A phenylalanine on a surface loop is the most distinctive residue of this site on a bacterial protein-L-isoaspartate O-methyltransferase. Around it lie acidic residues and small nonpolar side chains, and the binder facing them is a 72-residue miniprotein that makes its contacts mainly through two helices. Every structure here, and every gain, loss or tie, is a computed estimate and not a measurement.

Target sequence: MSRLVNNLIKDGYLRTDRIIDAFSEISRIEFVPKEFELQAEADVALPIGYGQTISQPLTVALMFELLDPQEDQKILDVGSGSGWTTALLSYIVGEKGKVIAIERKEELKKIGERNVDKFKYVKNNRARFFSGDGSLGFPQEAPFDRILVSAETENIPEELKKQLKIGGKMVLPAGNSIWYLEKKNETEFIKEEYGGFSFVPLVINQ

Starting binder sequence: MTLLENIKLMVQLYEMAKKYYEEAKKDPETTEEDLKFYERYLPNLKAQIENNVRRERRRQRAERRRRGRRRR

Folding the sequences together gives this model.
């Protein structure tokens, strides 16, 4: 277990065993460009080209604890980027689950797909990658147990809300906050905002 | 990794990213998207470094106060 993962646990950002196991088994270095290898285990976002980053580990940990992905689930990963979150999700859902990854830029999709397939998740059909507008979701495989959005948005896309199962959860960044949605029924959602300052005390104590 | 070690890696990253940005400004193939990325990334990274430095200074001051006390 890396010193970064140990620090995330110690600081209360990683708490759930299946998520901790994913972070421990899916090393961030496999998703980082060669020039930034020394920073692979630093708690900071790193450039990956195409106007994108691989997210800060603390942010991913917080989003995963909110998302609460489970074994056997079908999950949509919007803005898959380097593939790191897709690989983490693929580890968690196991061989009976599935992760659909959407990346707007075809070349970045190919890079993420290759990175995730280092763990054979693409070859074994656990993760499938598509290029396109992630705000439209992926209706062909809807509904999803979980939806993770890694790309910043101004609004919560209505198509993603429609594609979430009843009881399902979605986590996305919007503005300066992380938003959590849980679908109670076809018309009602629990909606919670987690800003940097208001987010930390509640999550640590839960 | 200690907070100080993380700060050192982040400073190294900042200097590398700054260099890449300056090179990008001179390269005729650089897109507007590439430039906008660095223009957002660098200030955000710098702010994160500054915040971590303040946290580290608070930690070090707390350590010195504990070492200087004799009534425990």
């Amino acid at each position: 277990m890396s010193r970064l993962v140990n620090n995330l646990i110690k600081d209360g950002y990683l708490r759930t065993d299946r998520i901790i196991d994913a972070f421990s088994e899916i090393s961030r270095i496999e998703f980082v460009p060669k020039e930034f290898e020394l920073q692979a285990e630093a708690d900071v976002a790193l450039p990956i080209g195409y106007g994108q980053t691989i997210s800060q580990p603390l942010t991913v940990a917080l989003m995963f604890e909110l998302l609460d992905p489970q074994e056997d689930q079908k999950i949509l990963d919007v803005g898959s980027g380097s593939g790191w979150t897709t690989a983490l999700l693929s580890y968690i859902v196991g061989e009976k689950g599935k992760v659909i990854a959407i990346e707007r830029k075809e070349e970045l999709k190919k890079i993420g797909e290759r990175n995730v397939d280092k763990f054979k998740y693409v070859k074994n059909n656990r993760a499938r990658f598509f290029s396109g507008d992630g705000s439209l979701g992926f209706p062909q495989e809807a509904p999803f147990d979980r939806i993770l959005v890694s790309a910043e948005t101004e609004n919560i896309p209505e198509e993603l809300k429609k594609q979430l199962k009843i009881g399902g959860k979605m986590v996305l960044p919007a503005g300066n906050s992380i938003w959590y949605l849980e679908k109670k029924n076809e018309t009602e959602f629990i909606k919670e905002e987690y800003g940097g300052f208001s987010f930390v005390p509640l999550v640590i104590n839960q | 990794m200690t907070l100080l070690e993380n700060i050192k890696l982040m400073v190294q990253l900042y200097e590398m990213a700054k260099k890449y940005y300056e090179e990008a400004k001179k390269d005729p193939e650089t897109t507007e998207e590439d430039l906008k990325f660095y223009e957002r990334y660098l200030p955000n990274l710098k702010a994160q470094i500054e915040n971590n430095v303040r946290r580290e200074r608070r930690r070090q001051r707390a350590e010195r106060r504990r070492r200087g006390r004799r009534r425990r």

The binder's first helix lies along the target's stretch from E35 to L46, while its second helix reaches target P47, T53 and K105. All changes are made in the binder, each variant being built on the running best, which at first is the starting design.

Problem: A variant changes D to N at position 27, in a binder loop where the aspartate has no lasting contact with the target. Is its predicted binding stronger or weaker?

Solution: Stronger, and the change is carried forward. N27 makes no lasting contact either, so the contacts do not explain the gain. Removing a negative charge might suit this acidic site or the loop itself, but that is conjecture.

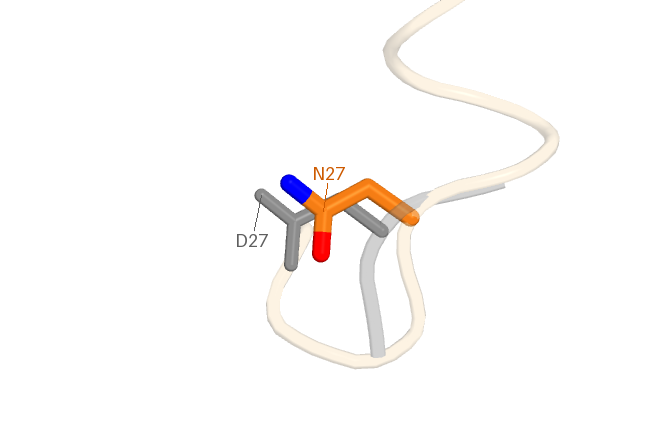
D to N at binder position 27, with the old side chain gray and the new one orange; target residues, blue in these close-ups, are too distant to be drawn here. The close-ups each come from a single predicted structure, whose polar contacts are dashed; only those that persist from model to model count as bonds in the text.

Problem: Next comes N to Y at position 51, on the second helix, where the asparagine does not engage the target. Which is predicted to bind more tightly, this variant or the running best?

Solution: Neither; they look equivalent, so the running best stays. The tyrosine reaches target F199 and V200, but a new contact at the rim of a site need not bring a net benefit.

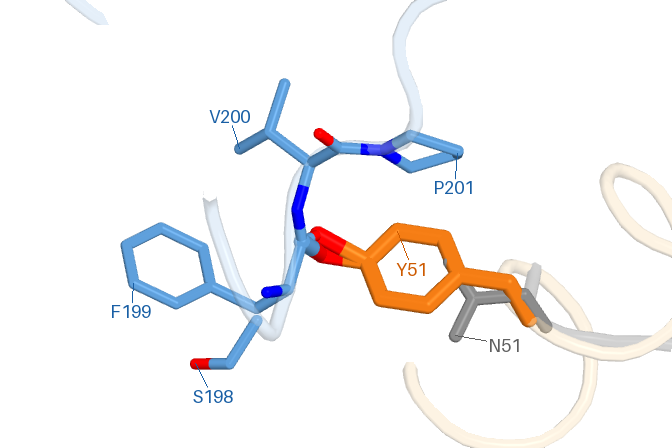
N to Y at binder position 51, with target S198, F199, V200 and P201.

Problem: One variant combines N to P at position 6, M to W at 10, E to W at 33 and Y to I at 41. Beforehand, binder N6 hydrogen-bonds to the backbone of target D43, M10 rests on target V44, and E33 forms a salt bridge with target K105. Binder Y41 hydrogen-bonds to the target's A45 backbone and lies against its P47 and T53. Is the set tolerated without loss of predicted affinity?

Solution: No, predicted affinity falls sharply, and the set is dropped. The variant cannot be placed reliably on the target. Proline can disrupt a helix, and several polar links are removed at once, but no single change can be blamed.

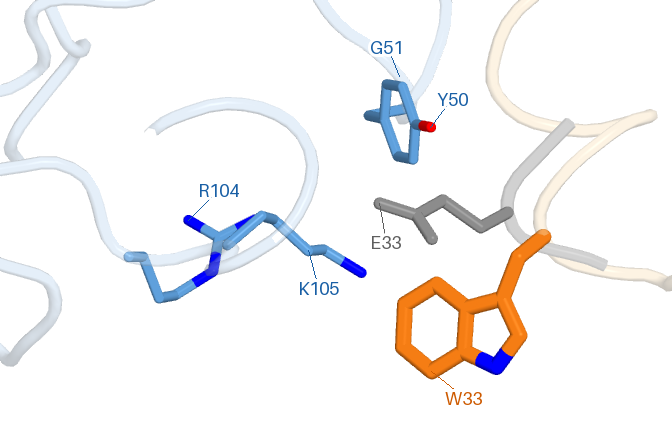
E to W at binder position 33, laid onto the earlier design's pose, with target Y50, G51, R104 and K105.

Problem: Consider N to Q at position 6, M to E at 10, M to R at 16 and N to Y at 51. Binder N6 bonds to the target's D43 backbone, M10 and M16 lean on target V44 and F36 respectively, and N51 is uninvolved. If built, would this variant be expected to beat the running best at binding?

Solution: Most likely, yes, and all four changes are carried forward. Q6 keeps the bond to D43 and lies against that residue. R16 stays on F36 and adds a hydrogen bond to the backbone of target E35, while E10 only grazes D43 and Y51 has no stable contact.

Elsewhere, binder L9 gains a backbone hydrogen bond to target Q39, binder Q48 bonds to the D43 backbone, and binder M1 leaves target E41. The extra hydrogen bonds are a plausible cause of the gain, though the credit belongs to the set.

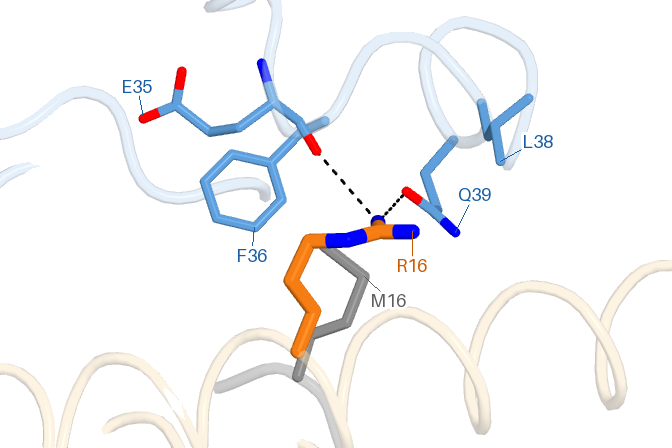
M to R at binder position 16, with target E35, F36, L38 and Q39.

Problem: On the second helix, a variant makes F to I at position 37, Y to Q at 41, L to I at 45 and Q to M at 48. Binder F37 covers target P47, G51, Q52 and T53, and Y41 bonds to the target's A45 backbone while touching A45, P47 and T53. Binder L45 brushes target V44, and Q48 bonds to the target's D43 backbone. Is predicted binding stronger or weaker?

Solution: Much weaker, so none of these changes is kept. No trustworthy binding arrangement emerges. Aromatic rings stack well against proline, and losing both rings beside target P47 may be costly, but this variant cannot separate that from the other changes.

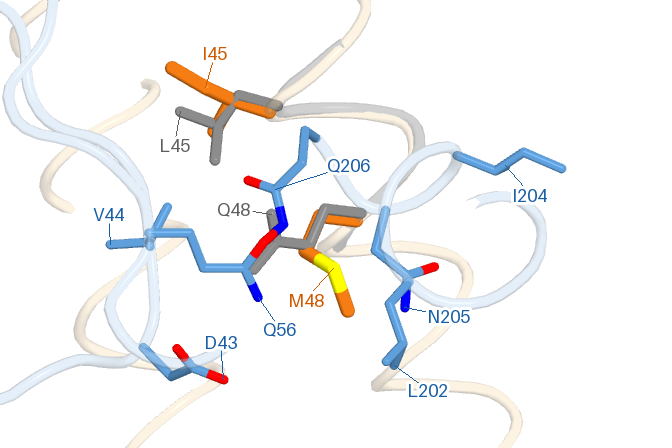
Q to M at binder position 48 and L to I at 45, laid onto the earlier design's pose, with target residues including D43, V44 and Q56.

Problem: Take Y to S at position 41 alone. The tyrosine lies on target A45, P47 and T53 and hydrogen-bonds to the A45 backbone. Does the variant or the running best have the tighter predicted binding?

Solution: The running best, by a wide margin. The model finds no convincing way to seat the variant. Serine has a hydroxyl but neither the reach nor the flat face of tyrosine, which suggests that this spot needs the ring, the hydrogen bond at its tip, or both. That also fits the earlier variants with isoleucine or glutamine here.

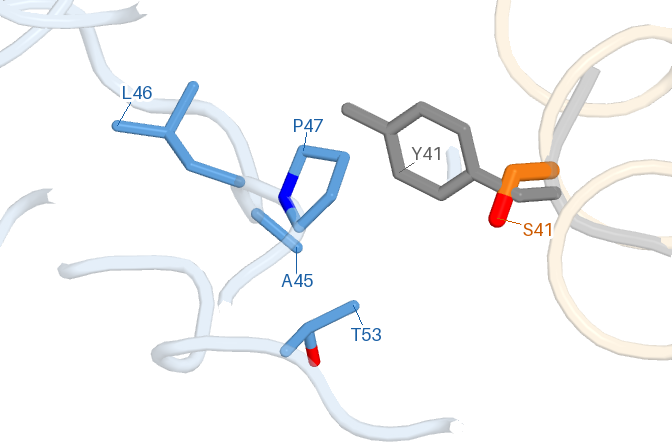
Y to S at binder position 41, laid onto the earlier design's pose, with target A45, L46, P47 and T53.

Problem: Binder Y20, on the first helix, rests against target E35 and F36. Is Y to Q at position 20 tolerated without loss of predicted affinity?

Solution: No, affinity is predicted to drop, and the tyrosine stays. Q20 forms a hydrogen bond to E35 but no longer covers F36. In this design, an exposed hydrogen bond, which must compete with water, seems not to repay the lost packing.

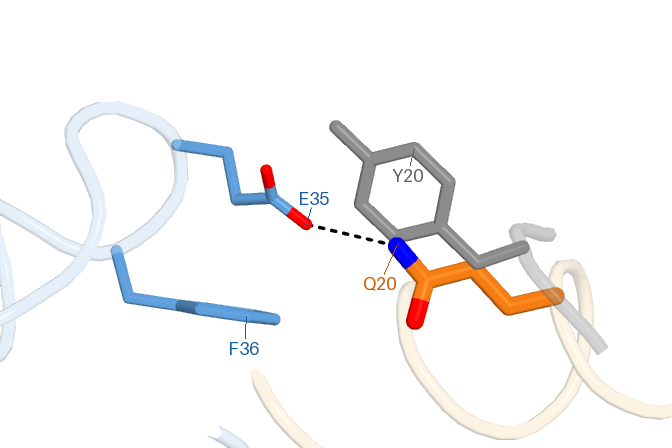
Y to Q at binder position 20, with target E35 and F36.

Problem: Binder L13 nestles among target F36, Q39, V44 and L46. Would a variant with L to M at position 13 be expected to outdo the running best?

Solution: Probably not; it falls far short in the prediction and is discarded. Its placement on the target becomes uncertain. Both residues are nonpolar and similar in size, so the likely issue is shape: branched leucine may fill this hollow in a way that straight, flexible methionine cannot.

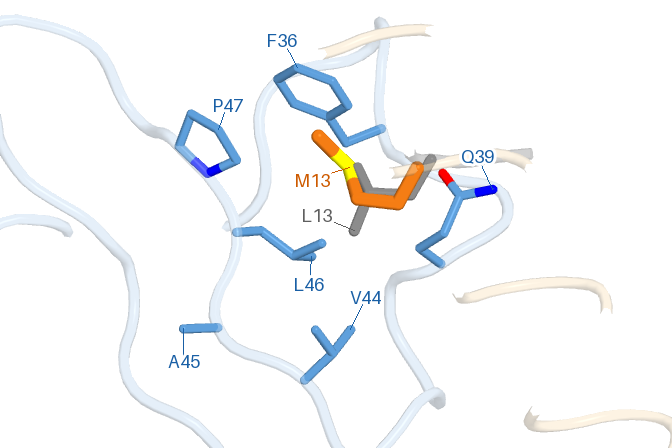
L to M at binder position 13, with target F36, Q39, V44, A45, L46 and P47.

Problem: One helical turn along, binder A17 has no regular contact with the target. With A to V at position 17, is predicted binding stronger or weaker?

Solution: Stronger, and the variant becomes the running best. V17 now touches target F36, joining binder L13, R16 and Y20 around the ring. Its extra methyl groups probably fill a gap and shield more nonpolar surface from water.

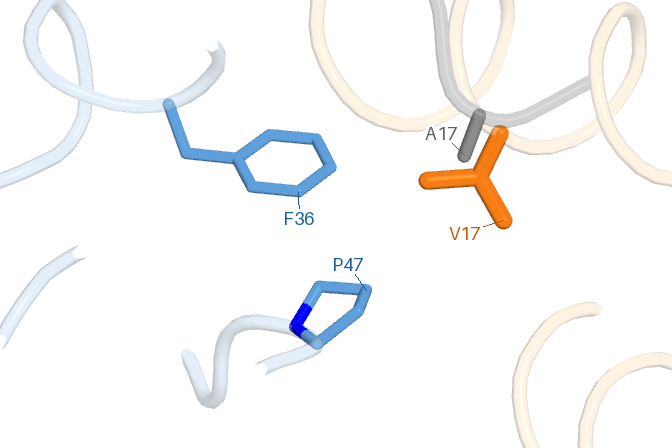
A to V at binder position 17, with target F36 and P47.

Problem: A variant brings together E to D at position 10, R to K at 16, E to R at 33 and R to Q at 54. In the running best, binder E10 now lies on target V44, R16 touches target F36 and bonds to the E35 backbone, E33 pairs with target K105, and R54 is uninvolved. Which design is predicted to bind more tightly?

Solution: The running best, which therefore stands. K16 preserves the arginine's contacts and Q54 stays clear of the target, but the shorter D10 scarcely reaches V44, and R33 puts a positive charge beside K105. Repulsion in place of a salt bridge is a reasonable suspect, although it is not tested alone.

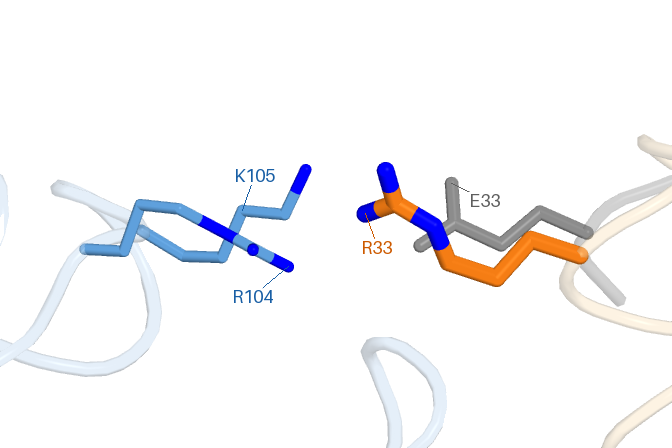
E to R at binder position 33, with target R104 and K105.

Problem: Now try R to M at position 16, Y to E at 20, E to P at 33 and A to L at 47. Binder R16 and Y20 both touch target F36, R16 also bonds to the target's E35 backbone, E33 pairs with target K105, and A47 makes no stable contact. Is predicted affinity preserved?

Solution: Yes, it is about unchanged, and the running best stays. M16 keeps to F36 without the hydrogen bond, E20 sits near the like-charged E35, and neither P33 nor L47 engages the target. The hydrogen bond to target Q39 passes from binder L9 to Q12.

The contacts do not explain why these losses cost so little. The salt bridge and the ring at position 20 are evidently dispensable in this combination, perhaps because M16 and V17 still cover F36.

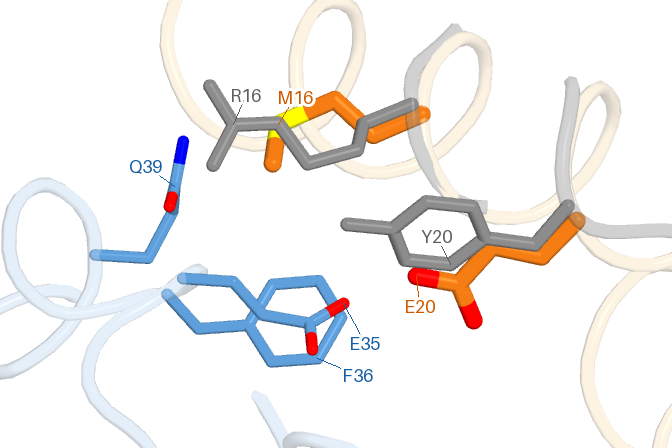
R to M at binder position 16 and Y to E at 20, with target E35, F36 and Q39.

Problem: Binder Q6 lies against target A42 and D43 and hydrogen-bonds to the D43 backbone. Would Q to K at position 6 be expected to bind better than the running best?

Solution: Probably not; the prediction is far poorer, and Q6 stays. Despite the nearby aspartate, K6 finds no lasting partner. Binder M1 also loses its contacts with target N7 and A42, and binder L9 its bond to target Q39. A neutral amide, whether asparagine or glutamine, appears to pin this end of the helix in a way lysine does not.

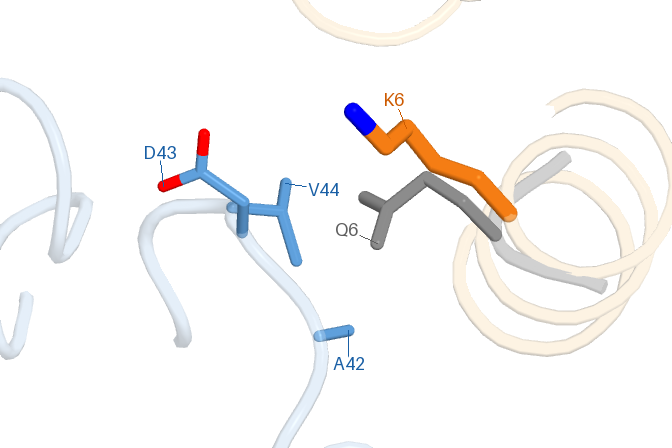
Q to K at binder position 6, with target A42, D43 and V44.

Problem: From the second helix, binder Q48 also hydrogen-bonds to the backbone of target D43. With Q to L at position 48, is predicted binding stronger or weaker?

Solution: Weaker, so the glutamine is retained. L48 settles against target V44, and binder Y51 picks up target V200. Leucine's side chain cannot form a hydrogen bond, however, and the added nonpolar contacts apparently do not make up for that.

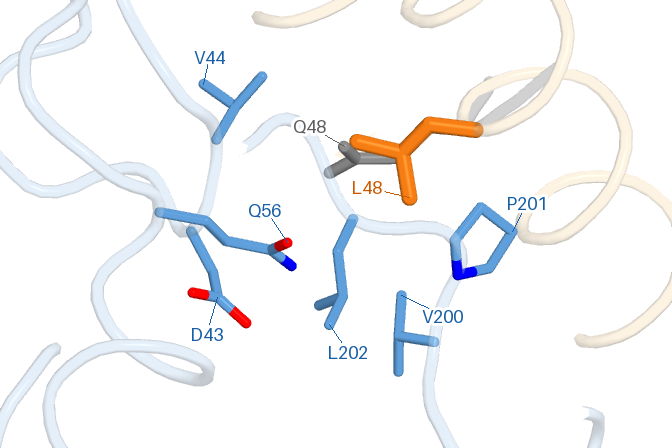
Q to L at binder position 48, with target residues including D43, V44, Q56 and V200.

Problem: In the running best, binder Y20 rests on target F36. Given Y to F at position 20, which design has the tighter predicted binding?

Solution: Neither; they come out about level, and Y20 remains. F20 lies against both E35 and F36 of the target, suggesting that the tyrosine's hydroxyl contributes little.

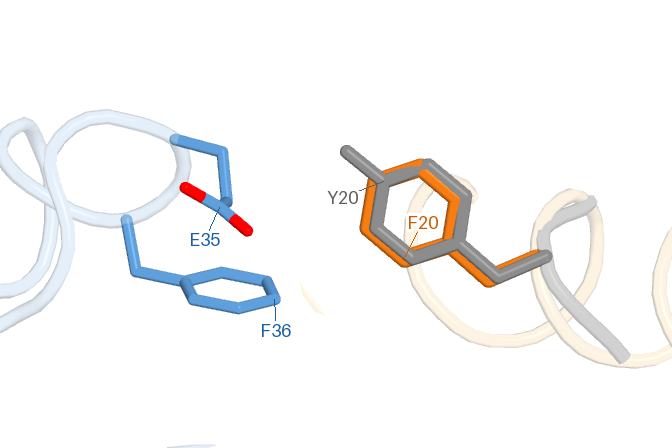
Y to F at binder position 20, with target E35 and F36.

Problem: Binder L9 leans on target A42 and has a backbone hydrogen bond to target Q39. Is L to G at position 9 tolerated without loss of predicted affinity?

Solution: No, the predicted loss is large, and the change is dropped. G9 only skims Q39, binder M1 slips off A42, and binder Q6 no longer lies against A42 or D43. Glycine removes the side chain and tends to loosen helices, and either effect could unsettle the neighbours.

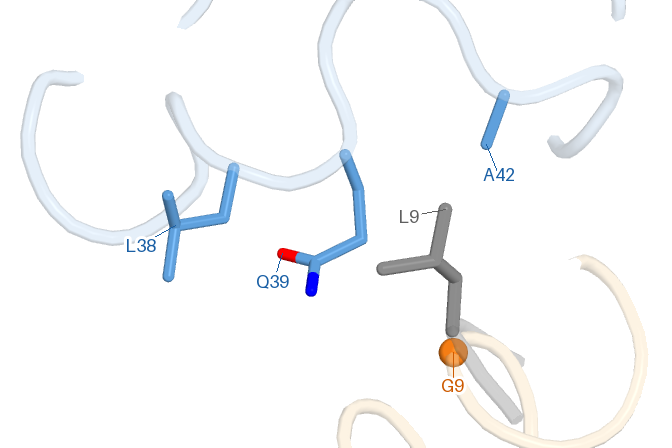
L to G at binder position 9, with target L38, Q39 and A42.

The best design overall is the variant that gained valine at position 17. It also carries D to N at position 27, N to Q at 6, M to E at 10, M to R at 16 and N to Y at 51. It is predicted to bind far better than the start, with a confidently modelled interface.

Final binder sequence: MTLLEQIKLEVQLYERVKKYYEEAKKNPETTEEDLKFYERYLPNLKAQIEYNVRRERRRQRAERRRRGRRRR

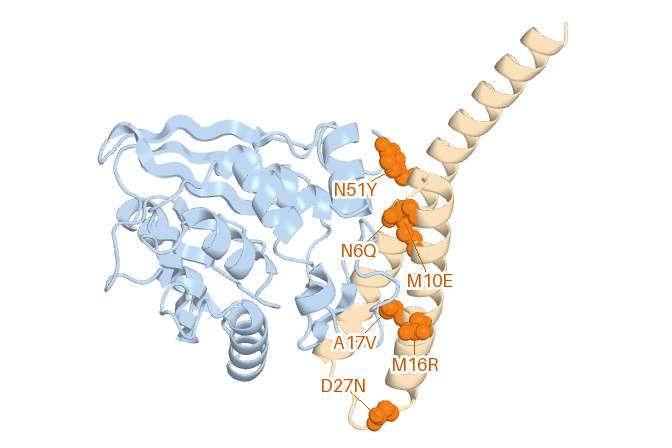
The whole final complex, with the target pale blue, the binder pale orange and the side chains that differ from the start shown as orange spheres.

Against this target, the predictions favor closely fitted nonpolar side chains on the binder's first helix: leucine at 9 on target A42, leucine at 13 in the hollow between target F36 and V44, and valine at 17 against F36. On the second helix they favor tyrosine at 41, covering target P47 and T53 and bonding to the A45 backbone. Binder F37 shares that patch, though it is never changed alone. They also favor neutral amides, here glutamines, at binder positions 6 and 48, both bonded to the target's D43 backbone.

There is more freedom at binder position 16, at 20, where either aromatic ring serves, and at 51. The computed results argue against shrinking positions 9 or 41, and against methionine at 13, lysine at 6, leucine at 48 or a lone change to glutamine at 20. More tentatively, they discourage a positive charge at binder position 33, beside target K105.